# Editing an antibody Fv against the mRNA interferase RelE

The target is bacterial RelE: MSYRINIEKTAVKKLKKLPQLEQKRIGKKLRELEQNPRPRDCKKLKGETNLYRIRSGNYRVIYSIQDAELIVLVIRVGHRSSIYE

The starting Fv, numbered sequentially along each chain: VH: EVQLVESGGGLVQPGGSLRLSCAASGLTLRYNDMSWVRQAPGKGLEWVSVFLSNGDINNADSVKGRFTISRDNSKNTLYLQMNSLRAEDTAVYYCARNSVTIGFDVWGQGTTVTVSS VL: DIQMTQSPSSLSASVGDRVTITCRASQSDSSWLNWYQQKPGKAPKLLIYADDTLQSGVPSRFSGSGSGTDFTLTISSLQPEDFAIYYCQESNFVLGRFTFGPGTKVDIK

The two are predicted to dock like this:
Amino acid sequence: MSYRINIEKTAVKKLKKLPQLEQKRIGKKLRELEQNPRPRDCKKLKGETNLYRIRSGNYRVIYSIQDAELIVLVIRVGHRSSIYE
Amino acid sequence: EVQLVESGGGLVQPGGSLRLSCAASGLTLRYNDMSWVRQAPGKGLEWVSVFLSNGDINNADSVKGRFTISRDNSKNTLYLQMNSLRAEDTAVYYCARNSVTIGFDVWGQGTTVTVSS
Amino acid sequence: DIQMTQSPSSLSASVGDRVTITCRASQSDSSWLNWYQQKPGKAPKLLIYADDTLQSGVPSRFSGSGSGTDFTLTISSLQPEDFAIYYCQESNFVLGRFTFGPGTKVDIK
Repeated sequence: MSYRINIEKTAVKKLKKLPQLEQKRIGKKLRELEQNPRPRDCKKLKGETNLYRIRSGNYRVIYSIQDAELIVLVIRVGHRSSIYE
Repeated sequence: EVQLVESGGGLVQPGGSLRLSCAASGLTLRYNDMSWVRQAPGKGLEWVSVFLSNGDINNADSVKGRFTISRDNSKNTLYLQMNSLRAEDTAVYYCARNSVTIGFDVWGQGTTVTVSS
Repeated sequence: DIQMTQSPSSLSASVGDRVTITCRASQSDSSWLNWYQQKPGKAPKLLIYADDTLQSGVPSRFSGSGSGTDFTLTISSLQPEDFAIYYCQESNFVLGRFTFGPGTKVDIK
């Protein structure tokens, strides 16, 4: 069962500012979410929504899972020191 | 069952306008990236325009400023408004669901646009 | 923008042959490569996505490989239903833009 990856506008803007190597590394992580949106290295974030976090080097990707639609929605991308602000 | 059904194709003179529709069933357009892809007679595939689920729109350079993609979520319908049509816009126009990571996995059967004097 | 080429532009082959089609992007960027099959009068059908992942319902004789700028579609043992035109297609996941290759026609020898 394969999920599609959608990326919110603010996350796209952050991705565009990263070096292409980091963009590709994040892309590989997102590709893995297509097959398994809840991998072992993800962390479910507390709150009212189904928010999860994965790591790519010093960067973090915050996403939600819409199981009924088979969608992973990437909400934020950022450096580990600033992602939760 | 997922289906995309295009309509609105026809014969139009150069400089004219035409509006294509794509009715979707079995998927919700609001949550999906949707594109128009065209194929001129005897030629290859050419991506035309995308309406991303996040609301962003991107157009191929060949149609920028002339074509406008739009979406009506209440009707679950995608549109392509084509203005200032040229002979080279003659093609079969496909509506397709796409994802930047999966590609174009659902296609309609296409609607034909002919731009001729 | 990315330019895509495919080689060969056409080929003739017999049932049972191993067929290899190549696709080249003009530069390496934040993108994924997909492969499609198209038969006359029909919409394209997705075969391979994300460089090398087989789409559900596609026979295992199809495989994708490659990275960077050079990619290959392989049909390990050509079947009668495989005579078609094959397109590669690049998706830039950051920019939300897409580019098709010019296609490779596979004909019956």

All structures and binding changes here are computed predictions, not lab measurements.

## 1. Heavy-chain D56Y

Introducing D56Y into the heavy chain decreases predicted affinity. In CDR-H2, Asp56 lies against RelE's Lys9 and forms a salt bridge with it, while tyrosine only grazes that lysine. Losing the charge pair is the likely cost. The parent sequence, meaning the best design so far, stays unchanged.

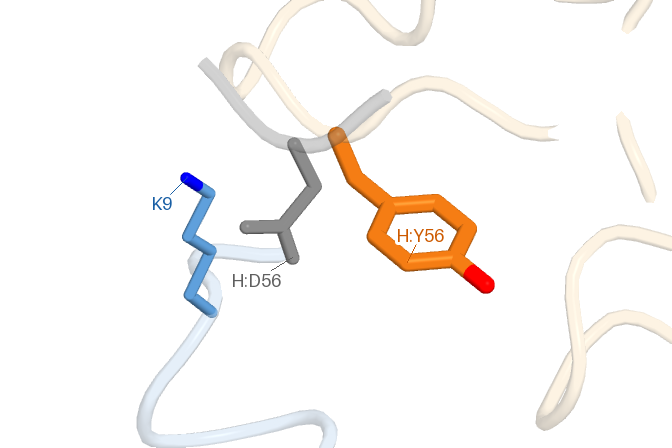
Heavy-chain D56Y beside RelE's Lys9, with the old side chain gray, the new one orange and the target residue blue. Only one of the repeated predictions is pictured each time, with dashes for its possible hydrogen bonds; a bond that most other predictions lack is treated as absent in the text.

## 2. Light-chain D29S

No effect on affinity is expected from D29S. Asp29 in CDR-L1 has marginal contact with RelE's Gln20 and Lys24, and serine brushes only Lys24. The charge seems to contribute little at this fringe, and the edit is not kept.

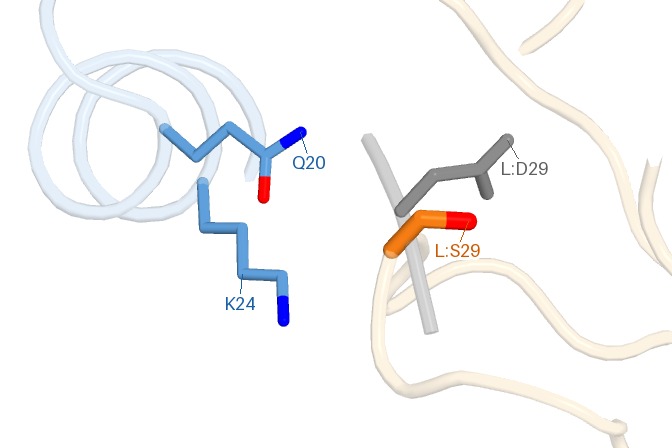
Light-chain D29S with RelE's Gln20 and Lys24.

## 3. Heavy-chain Y31F

If Y31F is tested, it is predicted to come out level with the parent sequence. Either ring in CDR-H1 rests against RelE's Glu69 and Ile71, and the backbone hydrogen bond to its Asn6 survives. Heavy-chain Asn32 loses a hydrogen bond to the target's Arg4 without evident cost. The hydroxyl looks dispensable, but Tyr31 stays.

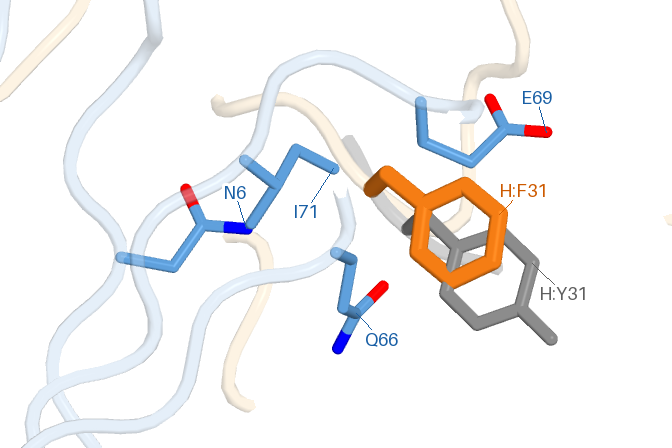
Heavy-chain Y31F with RelE's Asn6, Gln66, Glu69 and Ile71.

## 4. Light-chain S30A

Placed in the parent sequence, S30A seems inconsequential for predicted binding. Ser30 in CDR-L1 hydrogen-bonds to RelE's Gln23, whereas alanine simply sits against it. Packing may make up for an exposed hydrogen bond, which competes with water anyway. Serine is retained.

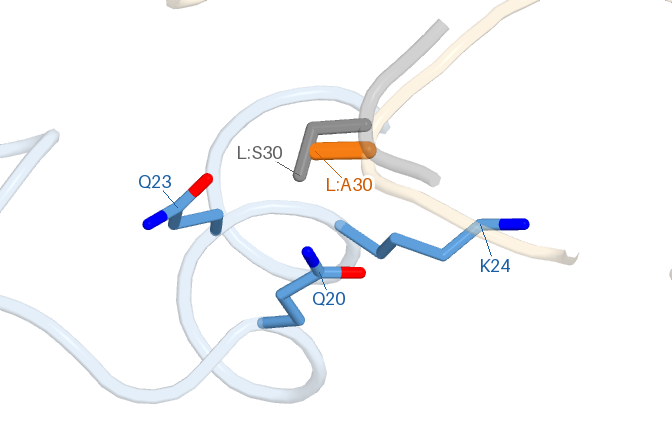
Light-chain S30A with RelE's Gln20, Gln23 and Lys24.

## 5. Heavy-chain S99T

The S99T change is neutral for modelled binding. Ser99 in CDR-H3 hardly reaches RelE's Arg4, and threonine, with its extra methyl group, makes fuller contact. That brings no clear gain, so the edit is dropped.

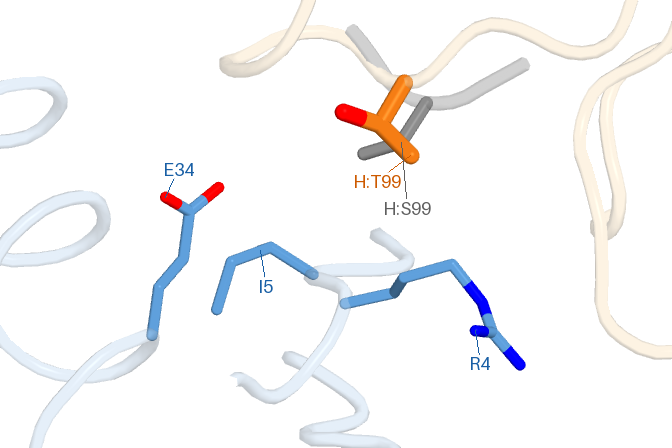
Heavy-chain S99T with RelE's Arg4, Ile5 and Glu34.

## 6. Heavy-chain S53R

With S53R, the variant is predicted to be a far looser binder than the parent sequence. Ser53 in CDR-H2 hydrogen-bonds to Asn6 on a RelE strand. The arginine variant cannot be placed reliably on the target, so its contacts are unknown. A long, charged side chain may not fit so close to the strand.

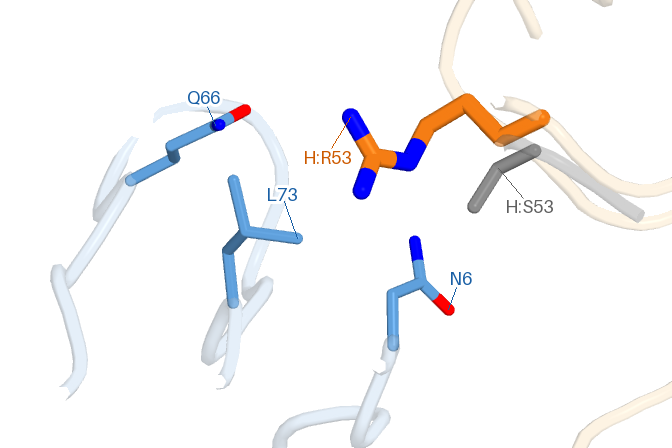
Heavy-chain S53R laid onto the earlier design's pose, with RelE's Asn6, Gln66 and Leu73.

## 7. Heavy-chain N54V

Introducing N54V sharply decreases predicted affinity. Asn54 in CDR-H2 hydrogen-bonds to the backbone of RelE's Ile7 and lies along its Glu8 and Lys9. With valine, the binding geometry becomes uncertain. Its branched, nonpolar side chain cannot supply that hydrogen bond, which plausibly explains the loss.

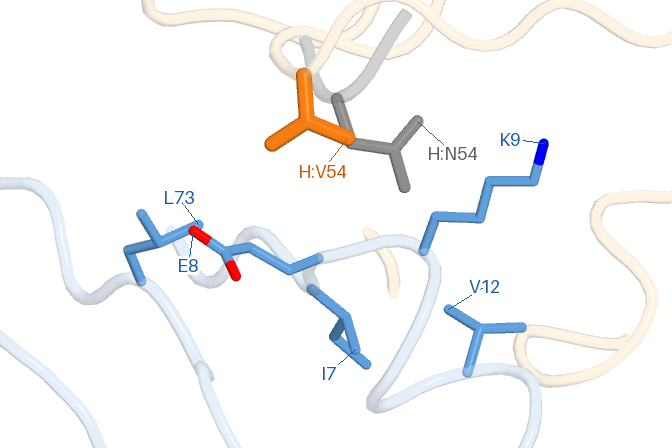
Heavy-chain N54V with RelE's Ile7, Glu8 and Lys9.

## 8. Light-chain A50I

The computed effect of A50I on affinity is strongly detrimental. Ala50 in CDR-L2 sits against RelE's Arg31 and hydrogen-bonds to it through its own backbone. Isoleucine instead meets the target's Lys24, Gly27 and Lys28.

The disturbance spreads: heavy-chain Asn54 loses its bond to RelE's Ile7, heavy-chain Ile102 its packing with RelE's Glu34, and light-chain Trp32 its packing with RelE's Lys28. The added bulk appears to shift the whole Fv.

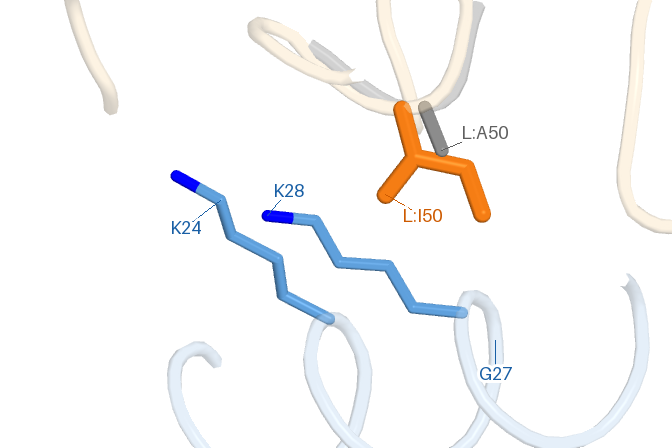
Light-chain A50I, the old binder laid onto the new pose, with RelE's Lys24, Gly27 and Lys28.

## 9. Heavy-chain S99E

If S99E is tested, it is expected to fall far behind the parent sequence. Glutamate makes more contact with RelE's Arg4 than serine does, but brings a negative charge close to RelE's Glu34. Since threonine is tolerated here, repulsion is a likely cause.

In the light chain, Trp32 and Val94 lose their packing with the target's Arg31 and Gln23, respectively, while Ser30 gains contact with its Gln20.

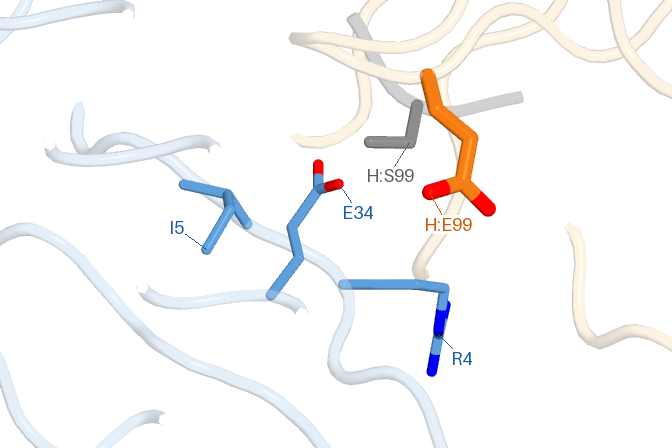
Heavy-chain S99E with RelE's Arg4, Ile5 and Glu34.

## 10. Heavy-chain T28Y

T28Y seems to make no difference to predicted binding. Thr28 in CDR-H1 just skims RelE's Glu69, and tyrosine finds no lasting contact. A larger side chain apparently has little to grip here, so threonine stays.

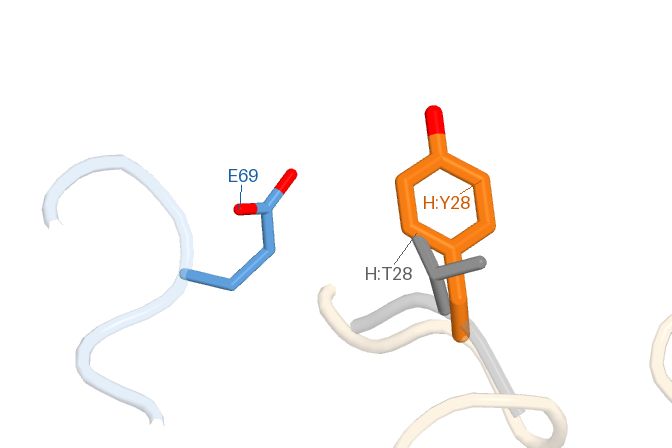
Heavy-chain T28Y with RelE's Glu69.

## 11. Heavy-chain T101D

The T101D change badly hurts predicted binding. Thr101 in CDR-H3 hydrogen-bonds to RelE's Glu34, while the aspartate variant yields no trustworthy complex. Replacing a hydroxyl donor with a carboxylate probably turns an attraction into a repulsion, echoing S99E.

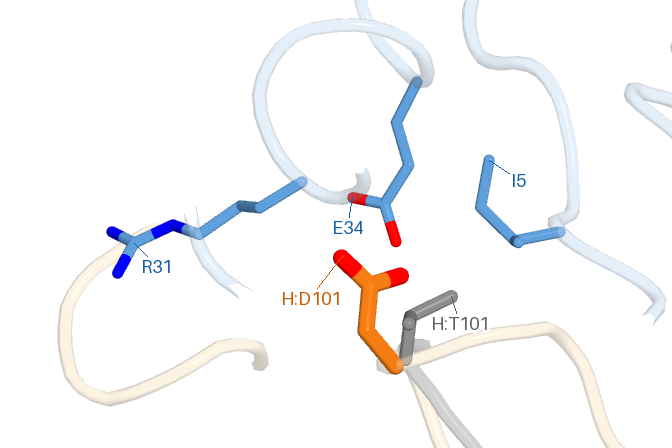
Heavy-chain T101D laid onto the earlier design's pose, with RelE's Ile5, Arg31 and Glu34.

## 12. Light-chain F93I

F93I gives a variant modelled as a much looser binder than the parent sequence. Phe93 in CDR-L3 presses against RelE's Ile7, Gln23 and Gly27, spanning strand and helix. Isoleucine only brushes Ile7 and Gly27. Hydrophobicity alone seems insufficient without the reach and flat face of a ring. The parent sequence is still the starting Fv.

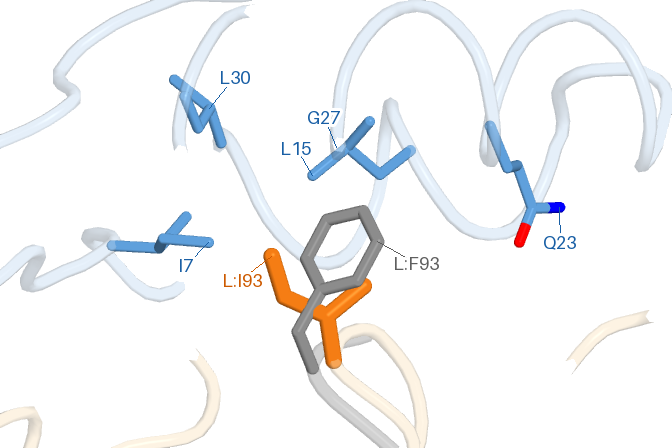
Light-chain F93I with RelE's Ile7, Leu15, Gln23, Gly27 and Leu30.

## 13. Light-chain F93W

Introducing F93W increases predicted affinity. Tryptophan keeps the contacts with RelE's Ile7 and Gly27, gives up Gln23, and reaches Leu15 and Leu30. The larger indole probably fills this hydrophobic patch more completely, with the target's glycine leaving room for a broad ring. F93W joins the parent sequence.

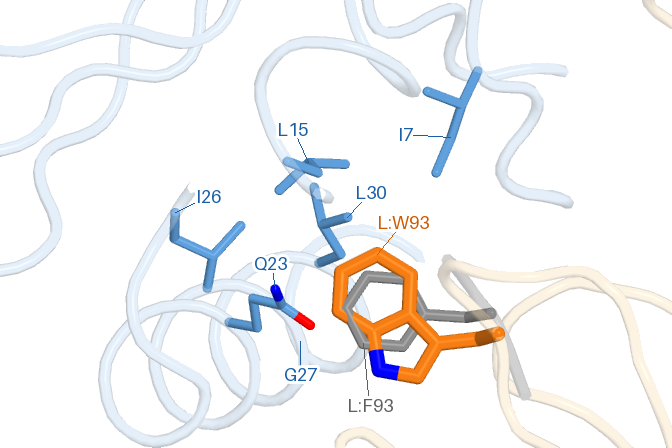
Light-chain F93W with RelE's Ile7, Leu15, Gln23, Ile26, Gly27 and Leu30.

## 14. Light-chain S30A

With light-chain Trp93 in place, S30A again has no expected effect on affinity. Ser30 now both rests against RelE's Gln23 and hydrogen-bonds to it, and alanine keeps only the packing. The bond looks optional in both backgrounds, and the edit is not adopted.

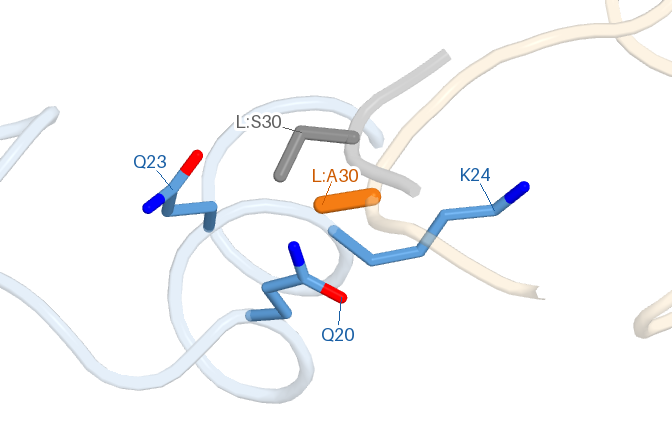
Light-chain S30A with RelE's Gln20, Gln23 and Lys24.

## 15. Heavy-chain D33K

If D33K is tested, it is predicted to trail the parent sequence by a wide margin. Asp33 in CDR-H1 has no persistent target contact, and lysine scarcely reaches RelE's Ile5, so direct contacts do not explain the result.

Elsewhere, heavy-chain Asn54 loses its packing with RelE's Lys9, as does light-chain Val94 with RelE's Gln23. The charge reversal may act indirectly by unsettling the binding loops.

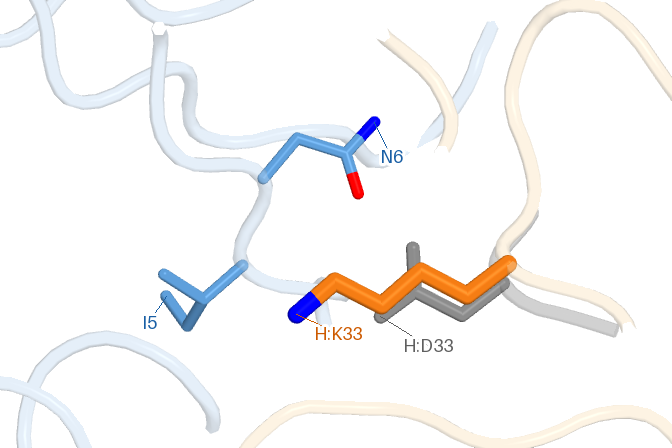
Heavy-chain D33K with RelE's Ile5 and Asn6.

## 16. Heavy-chain S53A

In the parent sequence, S53A appears inconsequential for computed binding. The hydrogen bond to RelE's Asn6 gives way to a faint contact. Read alongside S53R, this suggests that small size matters more here than the hydroxyl. Ser53 stays.

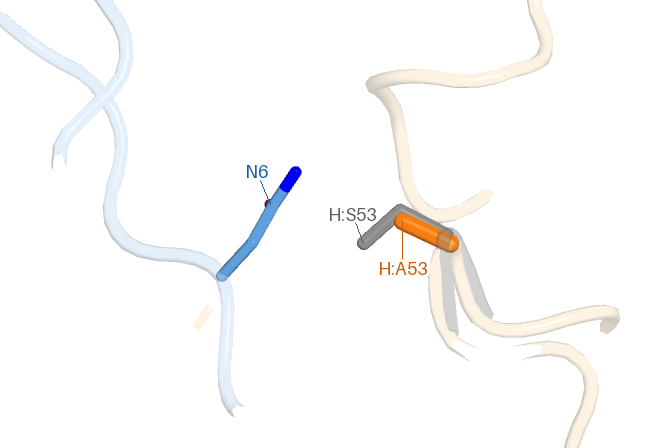
Heavy-chain S53A with RelE's Asn6.

## 17. Light-chain W93N

The W93N change severely hurts modelled binding. Trp93 covers RelE's Ile7, Leu15, Gly27 and Leu30, whereas the asparagine variant has no well-defined placement. A small polar amide is presumably a poor match for this greasy patch, consistent with the position needing a large ring.

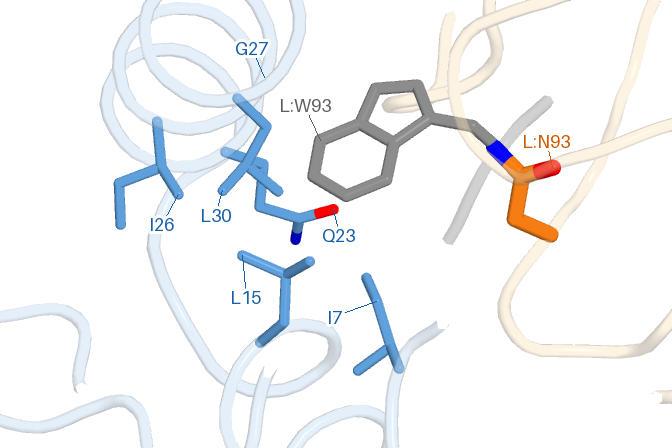
Light-chain W93N with RelE's Ile7, Leu15, Gly27 and Leu30.

## 18. Heavy-chain I102R

With I102R, the variant is predicted to be a tighter binder than the parent sequence. In that parent, Ile102 of CDR-H3 makes only glancing contact with RelE's Glu34. Arginine forms a salt bridge with it and a hydrogen bond to the target's Ser2. These gains apparently outweigh the nearby positive charge of RelE's Arg4, and the edit is carried forward.

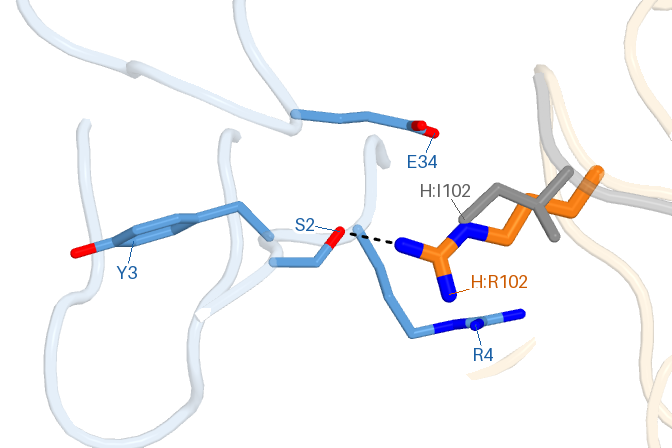
Heavy-chain I102R with RelE's Ser2, Tyr3, Arg4 and Glu34.

## What RelE wants from a binder

The best design combines light-chain F93W with heavy-chain I102R. Its predicted binding is far better than the starting Fv's, and its interface is modelled with confidence.

Final sequence: VH: EVQLVESGGGLVQPGGSLRLSCAASGLTLRYNDMSWVRQAPGKGLEWVSVFLSNGDINNADSVKGRFTISRDNSKNTLYLQMNSLRAEDTAVYYCARNSVTRGFDVWGQGTTVTVSS VL: DIQMTQSPSSLSASVGDRVTITCRASQSDSSWLNWYQQKPGKAPKLLIYADDTLQSGVPSRFSGSGSGTDFTLTISSLQPEDFAIYYCQESNWVLGRFTFGPGTKVDIK

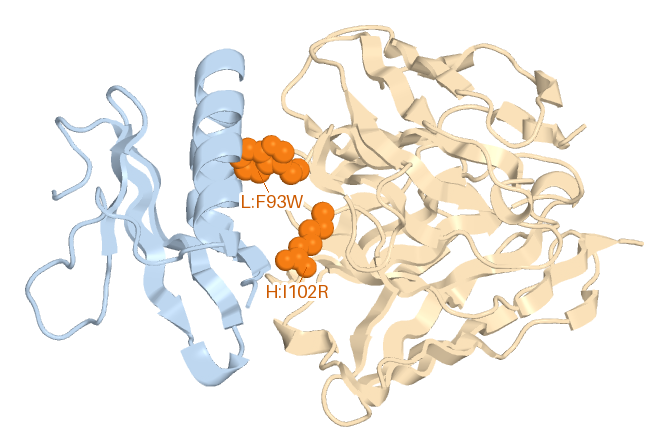
The final complex, with RelE pale blue, the Fv pale orange and the side chains that differ from the start as orange spheres.

The predictions favor a large aromatic at light-chain position 93, facing RelE's Ile7, Leu15, Gly27 and Leu30. Tryptophan beats phenylalanine, while isoleucine and asparagine fare much worse. Around the target's Glu34, they favor a hydrogen-bond donor and a positive charge, supplied by heavy-chain Thr101 and Arg102. They also favor keeping heavy-chain Asn54 for the backbone of RelE's Ile7, and heavy-chain Asp56 for its Lys9.

Small residues appear best at heavy-chain position 53 and light-chain position 50. Heavy-chain positions 28 and 31 and light-chain positions 29 and 30 tolerate the edits tried, as heavy-chain position 99 tolerates threonine, but none gains from them. The predictions argue against bulk at the small sites, acids at heavy-chain positions 99 and 101, and lysine in place of heavy-chain Asp33, even though that aspartate has no stable contact with RelE.